The target is a YjbR protein from Actinomycetota, and the sequence used here may be one domain of it. The binder is a 90-residue minibinder. Every structure and every outcome below was computed: complexes were predicted, and binding was judged from those predictions, not measured in a laboratory.

Target: MGLRTVRGVSVDEALRMVLMLPEVDQRQHGKDIGFRVRDRAFAYLCAYDLTMLVKASREDTAALVEDDPRAYKKARASGRIGWVQVRLRKAHEDELGDLITEAWRMTAPPLIVARADLPLC

Starting design: MKKLEEMSLEEILDLAIRLAPNFDQELVDLKRAVLELVKDPEAAEKVKKYLKVLIEEYRSGEGGRTPEEFKNAVSRILRRAIRRAERAAQ

Predicted complex (target, then binder):
């Protein structure tokens, strides 16, 4: 079964993707769950709506929306960095994972990012 | 010197690699994968479009990207294109 070709990411899968990243804190944010690294937010999860807001550049957001408007919508943006809304039921796991990782990477301090890239052996 | 709109996908990919801050074997590997796997002309034109926008912004300095940020943005464009091409082939 080719799971990478199947649309749909569960709330538990999305949580796992985010919480696997180094130094991520989970906080309740109204009805949403906010995710921060060193006190800076990079993603929000709304289990009620089965959506996420993920920090992304304007270019990435535009490309994602153009390529897959069922899964991605432009959310509020006020500068070069904005937020893309992800419909979890329509997203592909591998693409969402990369999006979440990049949001963390652009938010976390460079030293933390560099340490995450070090090989275990 | 060719204008961006006249370049082939391979020419634009070569330009993006030259603009990256250092030689990066991963980008070379991604270029090869794009050329091998992205067969749909419409998909190829989208990759060219996204790269042209990124290159124009980077050269102008308007977006304020560091060289490392530019490289990473190129990589993201290419990885998405490859994954979508792989899904389309299944």
């Amino acid at each position: 079964m080719g799971l990478r070709t199947v649309r749909g990411v569960s709330v538990d899968e999305a949580l796992r993707m985010v919480l696997m990243l180094p130094e991520v804190d989970q906080r309740q944010h109204g009805k949403d769950i906010g995710f921060r690294v060193r006190d800076r937010a990079f993603a929000y999860l709304c289990a009620y709506d089965l959506t996420m807001l993920v920090k992304a550049s304007r270019e990435d957001t535009a490309a994602l929306v153009e390529d897959d408007p069922r899964a991605y919508k432009k959310a509020r943006a006020s500068g070069r960095i904005g937020w893309v809304q992800v419909r979890l039921r329509k997203a592909h796991e591998d693409e969402l994972g990369d999006l979440i990782t990049e949001a963390w990477r652009m938010t976390a301090p460079p030293l933390i990012v560099a340490r995450a890239d070090l090989p275990l052996c | 010197m060719k204008k961006l709109e006249e370049m082939s996908l391979e020419e634009i990919l070569d330009l993006a690699i030259r603009l990256a801050p250092n030689f990066d074997q991963e980008l070379v590997d991604l270029k090869r994968a794009v050329l091998e796997l992205v067969k749909d002309p419409e998909a190829a034109e989208k990759v060219k479009k996204y790269l042209k926008v990124l290159i124009e912004e980077y050269r102008s300095g308007e977006g304020g990207r560091t060289p490392e940020e530019f490289k990473n943005a190129v990589s993201r464009i290419l990885r998405r294109a490859i994954r979508r091409a792989e899904r389309a082939a299944q």

The starting design laid two of its helices, helix 3 and helix 4, and the loop between them against a strongly acidic patch of the target. Positive side chains did most of the work. On helix 3, the binder's K46 and K49 formed salt bridges with the target's D67 and E66, while Y50 packed beside them and hydrogen-bonded to D67. In the loop, R65 paired with the target's E59, and the backbone of G63 hydrogen-bonded to the target's R80. Along helix 4, R76 reached D60 and E102, R80 reached D60 and L64, R83 reached D94 and D98, R84 reached D67 and E95, and R87 reached D94 and E95. One binder residue looked out of place: E57, a negative side chain close to the target's own E59.

Each candidate below was built on the best design so far, called the template.

### K46N and K49S

This candidate changed K to N at position 46 and K to S at position 49, both on helix 3. The modelled interface deteriorated sharply, and the template stayed as it was. Before the edits, the two lysines held the target's D67 and E66 through salt bridges. Afterwards N46 had only a marginal contact with D67, and S49 had no lasting contact at all. The likely reason is lost charge: asparagine and serine are polar but neutral, so neither can form a salt bridge with an acid. The pair was tried together, so the damage can't be divided between them.

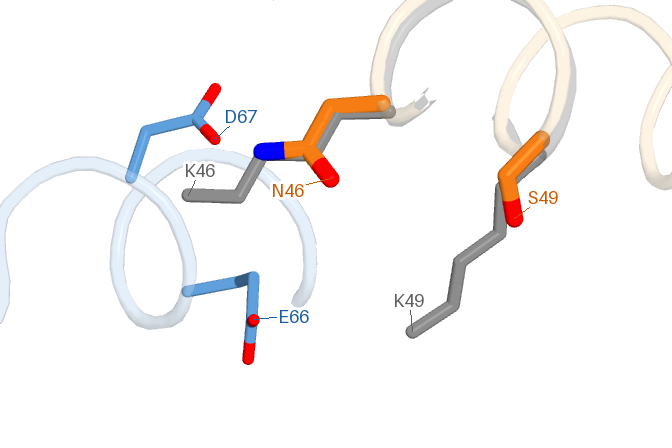
K46N and K49S on the binder, with the target's E66 and D67; the old side chains are gray, the new ones orange and the target's residues blue. Throughout, dashed lines are the polar contacts of just the one model drawn; the discussion ignores those that don't recur across predictions.

### R76N and R84K

Here R became N at position 76 and K at position 84, both on helix 4. The candidate fell far behind in the prediction and was not adopted. R76 had packed on the target's D60 and E102 and formed salt bridges with both; N76 kept only a slight touch on each. K84 still packed on D67 and now formed a salt bridge with it, but the link from position 84 to E95 was gone. The shorter, neutral asparagine probably gave up more than the lysine did, though this candidate alone can't prove it.

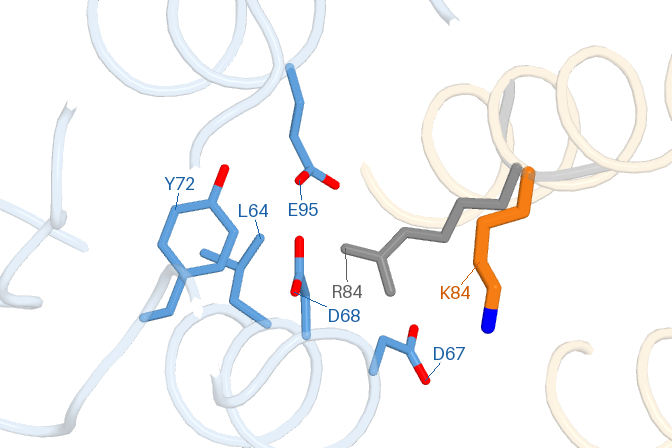
R84K on the binder, with the target's L64, D67, D68, Y72 and E95.

### K49Y and R76H

This candidate put Y in place of K at position 49 and H in place of R at position 76. It came out far behind the template, which was kept. The complex was not predicted with confidence, so there are no new contacts to read. What the template had at these positions was a salt bridge from K49 to the target's E66 and a pair from R76 to D60 and E102. Tyrosine is neutral and histidine is mostly neutral near physiological pH, so weaker charge pairing is a plausible cause.

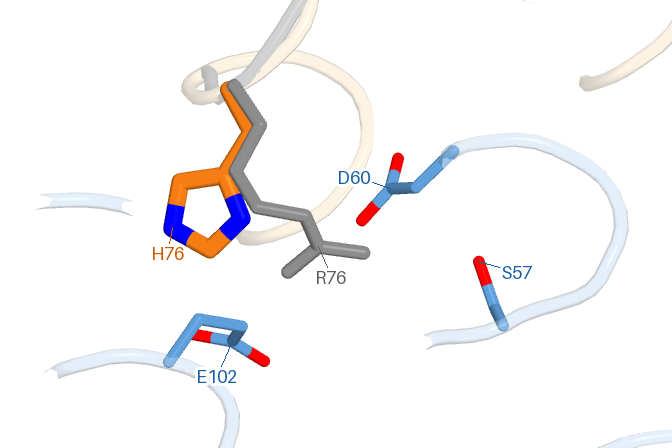
R76H laid onto the earlier design's pose, with the target's S57, D60 and E102.

### R76T and R83P

Two helix 4 arginines were replaced: R to T at position 76 and R to P at position 83. The modelled interface collapsed, with a very large drop against the template, which did not change. Again the prediction gave no trustworthy placement. In the template, R76 paired with the target's D60 and E102, and R83 with D94 and D98. Both edits removed a positive charge, and proline also tends to disrupt a helix, which may have made matters worse. The two effects can't be separated.

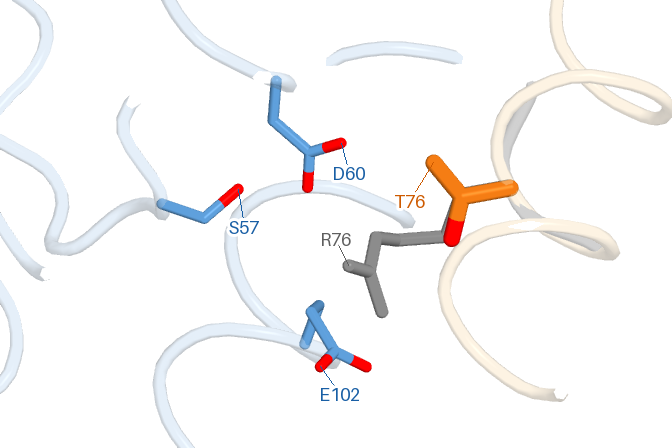
R76T laid onto the earlier design's pose, with the target's S57, D60 and E102.

### K46R and K49E

At position 46, K became R; at position 49, K became E. The candidate came out behind in the prediction, by a plain margin, and was dropped. R46 kept the salt bridge with the target's D67, so that exchange preserved the contact. E49 lost the bridge to E66 and made no lasting contact. A negative side chain facing a negative one would be expected to repel, which fits the result, although the edits were judged only as a pair.

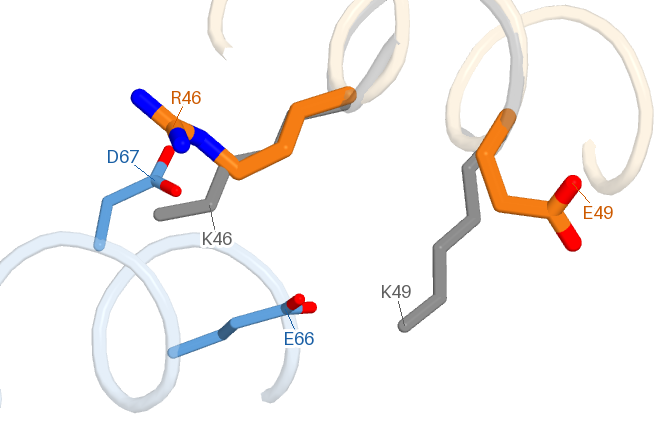
K46R and K49E on the binder, with the target's E66 and D67.

### K49H and R65H

Histidine replaced K at position 49 on helix 3 and R at position 65 in the loop. The prediction barely moved, so the template was retained. H49 no longer held the target's E66, and Y50 stopped packing on that residue too. H65 exchanged the salt bridge with E59 for a hydrogen bond to it. That surviving polar contact may have helped limit the cost. The contacts don't fully explain why losing the K49 bridge mattered so little here.

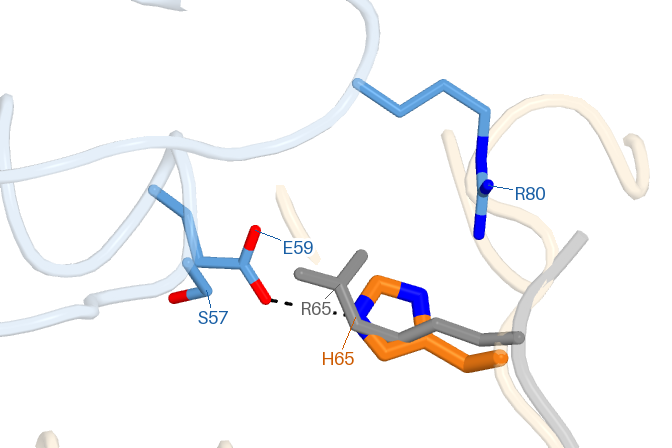
R65H on the binder, with the target's S57, E59 and R80.

### R80H

A single edit, R to H at position 80 on the binder's helix 4, was tested by itself. The modelled interface deteriorated severely, and the template stood. The arginine had formed a salt bridge with the target's D60 while packing on L64. With histidine there, no reliable complex was predicted. Histidine is shorter and usually carries little charge, so it probably could not do both jobs. Because nothing else changed, the loss belongs to this position.

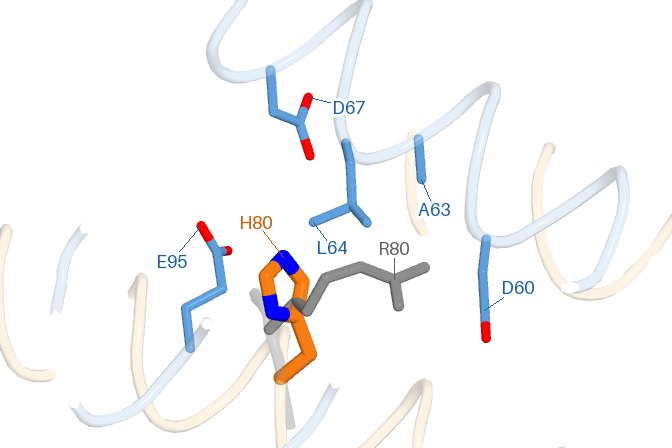
R80H on the binder, with the target's D60, A63, L64, D67 and E95.

### R65H and R80F

This candidate combined R to H at position 65 with R to F at position 80. It ended far behind the template and was set aside. No dependable pose came out of the prediction. The template's R65 had paired with the target's E59, and its R80 with D60 and L64. Phenylalanine could in principle suit the greasy L64, but it has no charge to offer D60, which is a likely weakness in so acidic a setting.

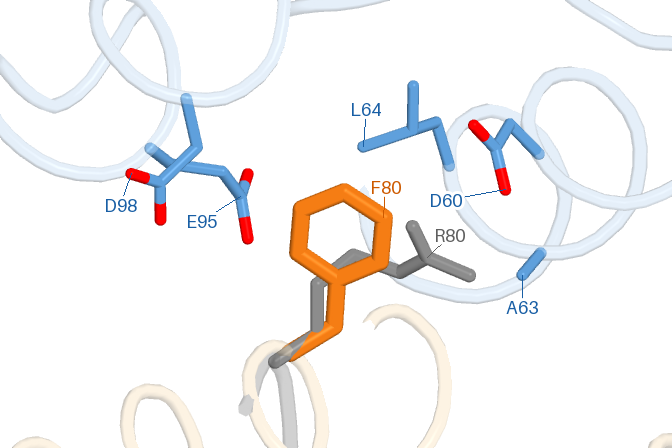
R80F on the binder, with the target's D60, A63, L64, E95 and D98.

### E57L and R80K

E became L at position 57 on helix 3, and R became K at position 80 on helix 4. The candidate came out behind, clearly but not disastrously, and the template was unchanged. L57 removed the like-charge clash with the target's E59 and packed on it instead. K80 kept a positive charge but paired with D67 rather than D60, and the packing on L64 was lost. Lysine's different shape may have made it a poorer fit than arginine here, though E57L could also have contributed.

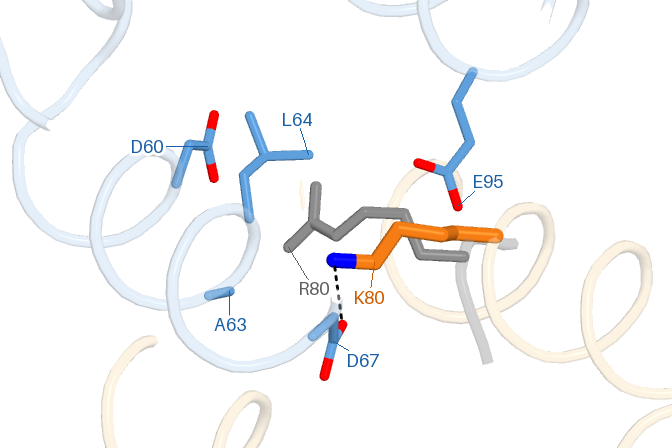
R80K on the binder, with the target's D60, A63, L64, D67 and E95.

### G63A

In the loop, G was changed to A at position 63. The outcome was about level with the template, which was therefore kept. The glycine's backbone had hydrogen-bonded to the target's R80; the alanine packed on that residue instead. Alanine adds only a methyl group, so a small effect is reasonable, with one modest contact replacing another.

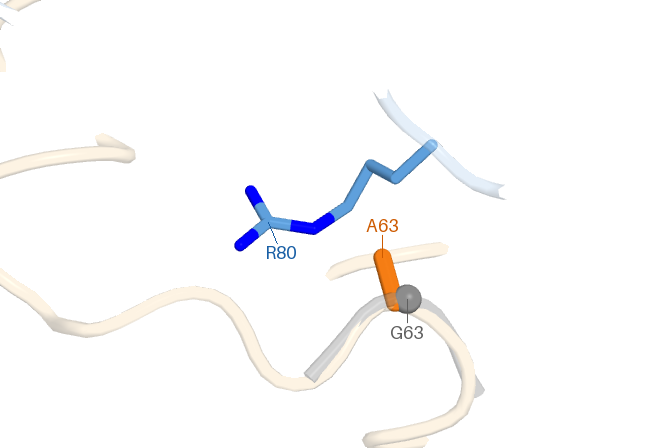
G63A on the binder, with the target's R80.

### R84K

The edit R to K at position 84 was now tried without a partner. This candidate came out ahead in the prediction and became the new template. R84 had packed on the target's D67, hydrogen-bonded to its backbone and paired with E95. K84 made one salt bridge, with D67. Nearby, Y50 gained a hydrogen bond to E66, and R76 shifted its pairing from E102 towards E95 and D98. Fewer direct contacts yet a better result suggests that the gain came from the neighbours' rearrangement. It also makes R76N the likelier culprit in the earlier pair.

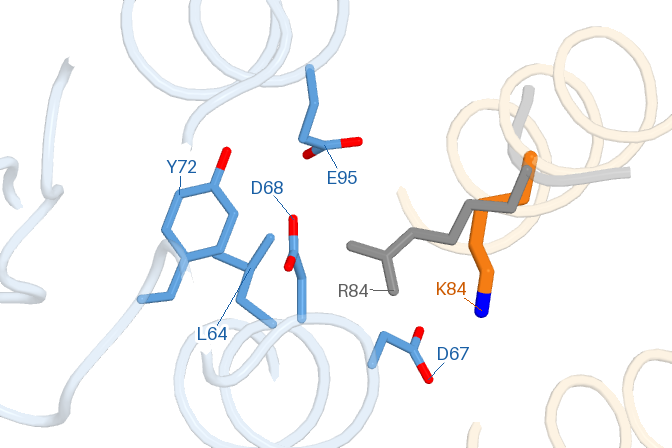
R84K on the binder, with the target's L64, D67, D68, Y72 and E95.

### L30R and R79K

L became R at position 30 on helix 2, and R became K at position 79 on helix 4. The modelled interface improved again, and both edits were carried forward. L30 had made no lasting contact, whereas the side chain of R30 hydrogen-bonded to the backbone of the target's C121. K79 kept the salt bridge with D98 that R79 had made, packed on D98 and C121, and was no longer close to the target's like-charged R105. Relief of that repulsion may have helped, but the two edits can't be credited separately.

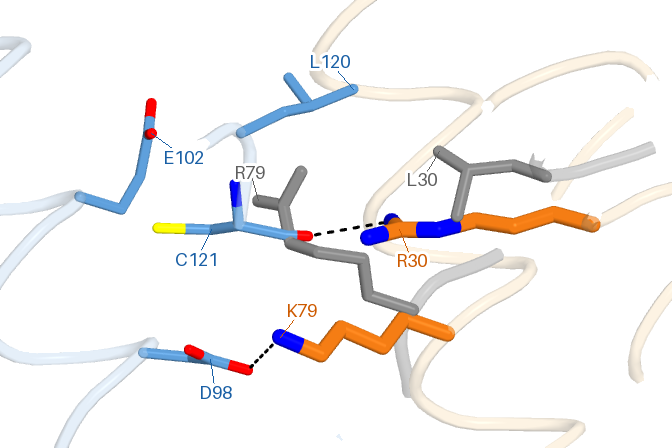
L30R and R79K on the binder, with the target's D98, E102, L120 and C121.

### E26P and K84R

This candidate changed E to P at position 26 on helix 2 and returned position 84 from K to R. The prediction was essentially unmoved, and the template stayed in place. E26 had only grazed the target's L120, and P26 did not touch the target steadily. R84 packed on D67 and paired with both D67 and E95, but R30 lost its hydrogen bond to C121. Either positive side chain can answer the acids near position 84, which may be why little changed.

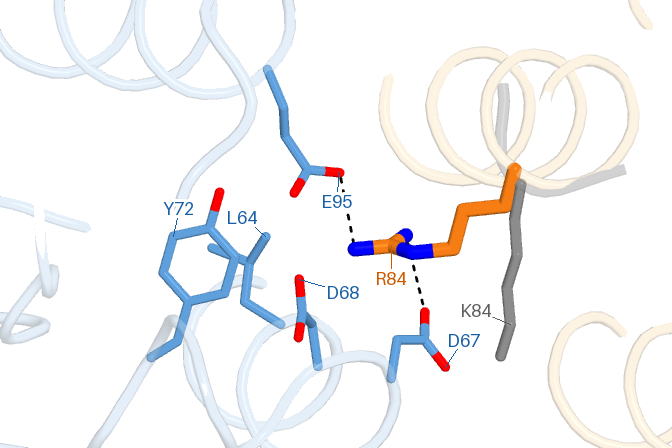
K84R on the binder, with the target's L64, D67, D68, Y72 and E95.

### E62K and R65K

Two loop residues became lysine: E at position 62 and R at position 65. The candidate came out ahead, and both edits joined the template. K65 held the same salt bridge with the target's E59 that R65 had. Position 62 had no lasting contact before or after. The listed contacts therefore don't account for the gain. One possibility is that swapping a negative charge for a positive one suits an acidic target even at a distance.

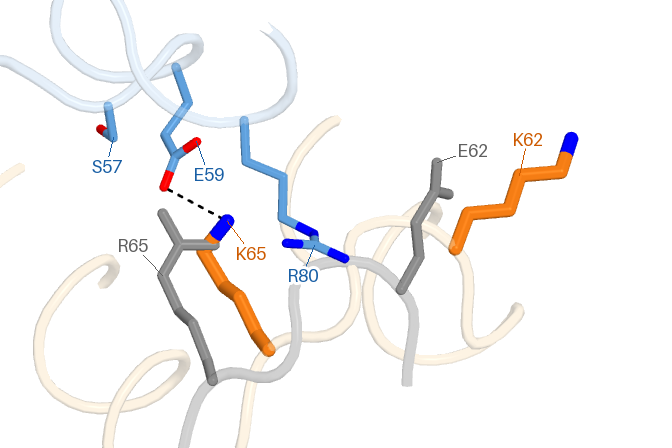
E62K and R65K on the binder, with the target's S57, E59 and R80.

### R80H on the updated template

The R to H edit at position 80 was repeated, now in the improved background. The modelled interface again deteriorated severely, and the edit was not kept. As before, R80 had paired with the target's D60 and packed on L64, and the histidine version gave no confident complex. The gains elsewhere did not make up for this loss, which suggests that the need for arginine's charge and reach did not depend on the earlier background.

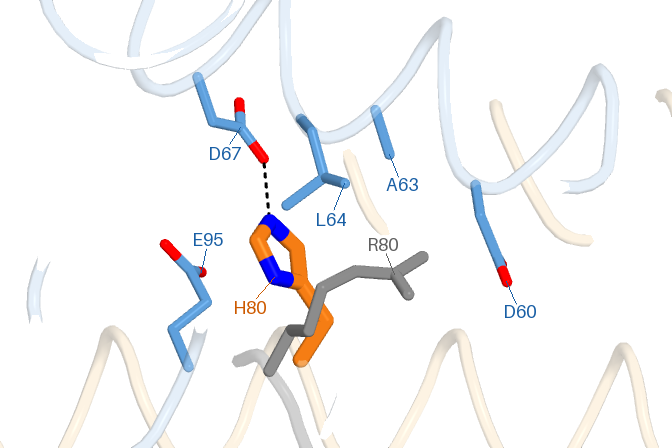
R80H on the binder, with the target's D60, A63, L64, D67 and E95.

### R76E

Alone this time, position 76 went from R to E. The candidate dropped far behind, leaving the template as it was. R76 had formed salt bridges with the target's D60 and E102 and packed on E102 and C121. E76 still packed on E102 but sat close to both D98 and E102, all negatively charged. Charge repulsion is the natural explanation. Contacts around it were lost as well: R30 to C121, N72 to L120 and K79 to C121.

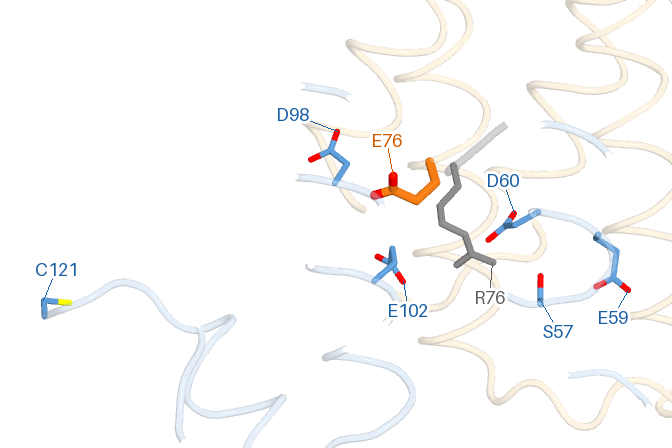
R76E on the binder, with the target's S57, E59, D60, D98, E102 and C121.

### E86R

On helix 4, E was replaced by R at position 86. The result was nearly the same as the template's, so the edit was not carried forward. Neither side chain made a lasting contact with the target, which fits the small effect.

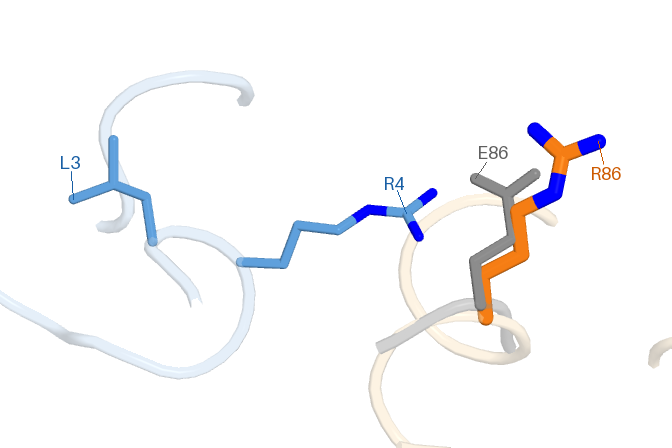
E86R on the binder, with the target's L3 and R4.

### The final design

The best design overall was the template after E62K and R65K. It carried five edits from the start: L30R, E62K, R65K, R79K and R84K. Its predicted interface was confident, and it ranked far better than the starting design.

Final design: MKKLEEMSLEEILDLAIRLAPNFDQELVDRKRAVLELVKDPEAAEKVKKYLKVLIEEYRSGKGGKTPEEFKNAVSRILKRAIRKAERAAQ

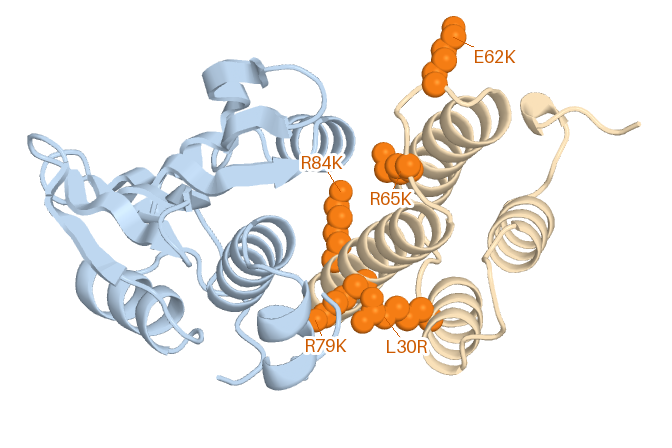
The whole final complex, with the target in pale blue, the binder in pale orange and the side chains that differ from the start as orange spheres.

### What this target wants from a binder

The predictions favor a binder that meets the target's acidic patch with well-placed positive side chains. Positions 76 and 80 on helix 4 carry the clearest evidence. R76 answers D60 and E102, and glutamate there was very costly by itself; asparagine, histidine and threonine also failed, though always with a partner edit. R80 answers D60 and packs on L64. Histidine failed there twice by itself, and lysine and phenylalanine did poorly in pairs, so arginine is the favored choice.

Elsewhere, the kind of positive residue is more open. Position 84 accepts lysine or arginine close to D67. Lysine at 79 and at 65 kept the pairings with D98 and E59, and each came in a pair that improved the prediction. Positive charge at 46 and 49 suits D67 and E66, but the evidence is less firm, since histidine at 49 cost little in one pair. R83 faces D94 and D98, and only a proline pair tested it.

Avoid placing negative side chains against this patch, and avoid trading its key arginines for short or neutral ones. Edits at positions with little contact, such as 86, are predicted to change little, although the E62K pair is a reminder that contacts don't explain everything.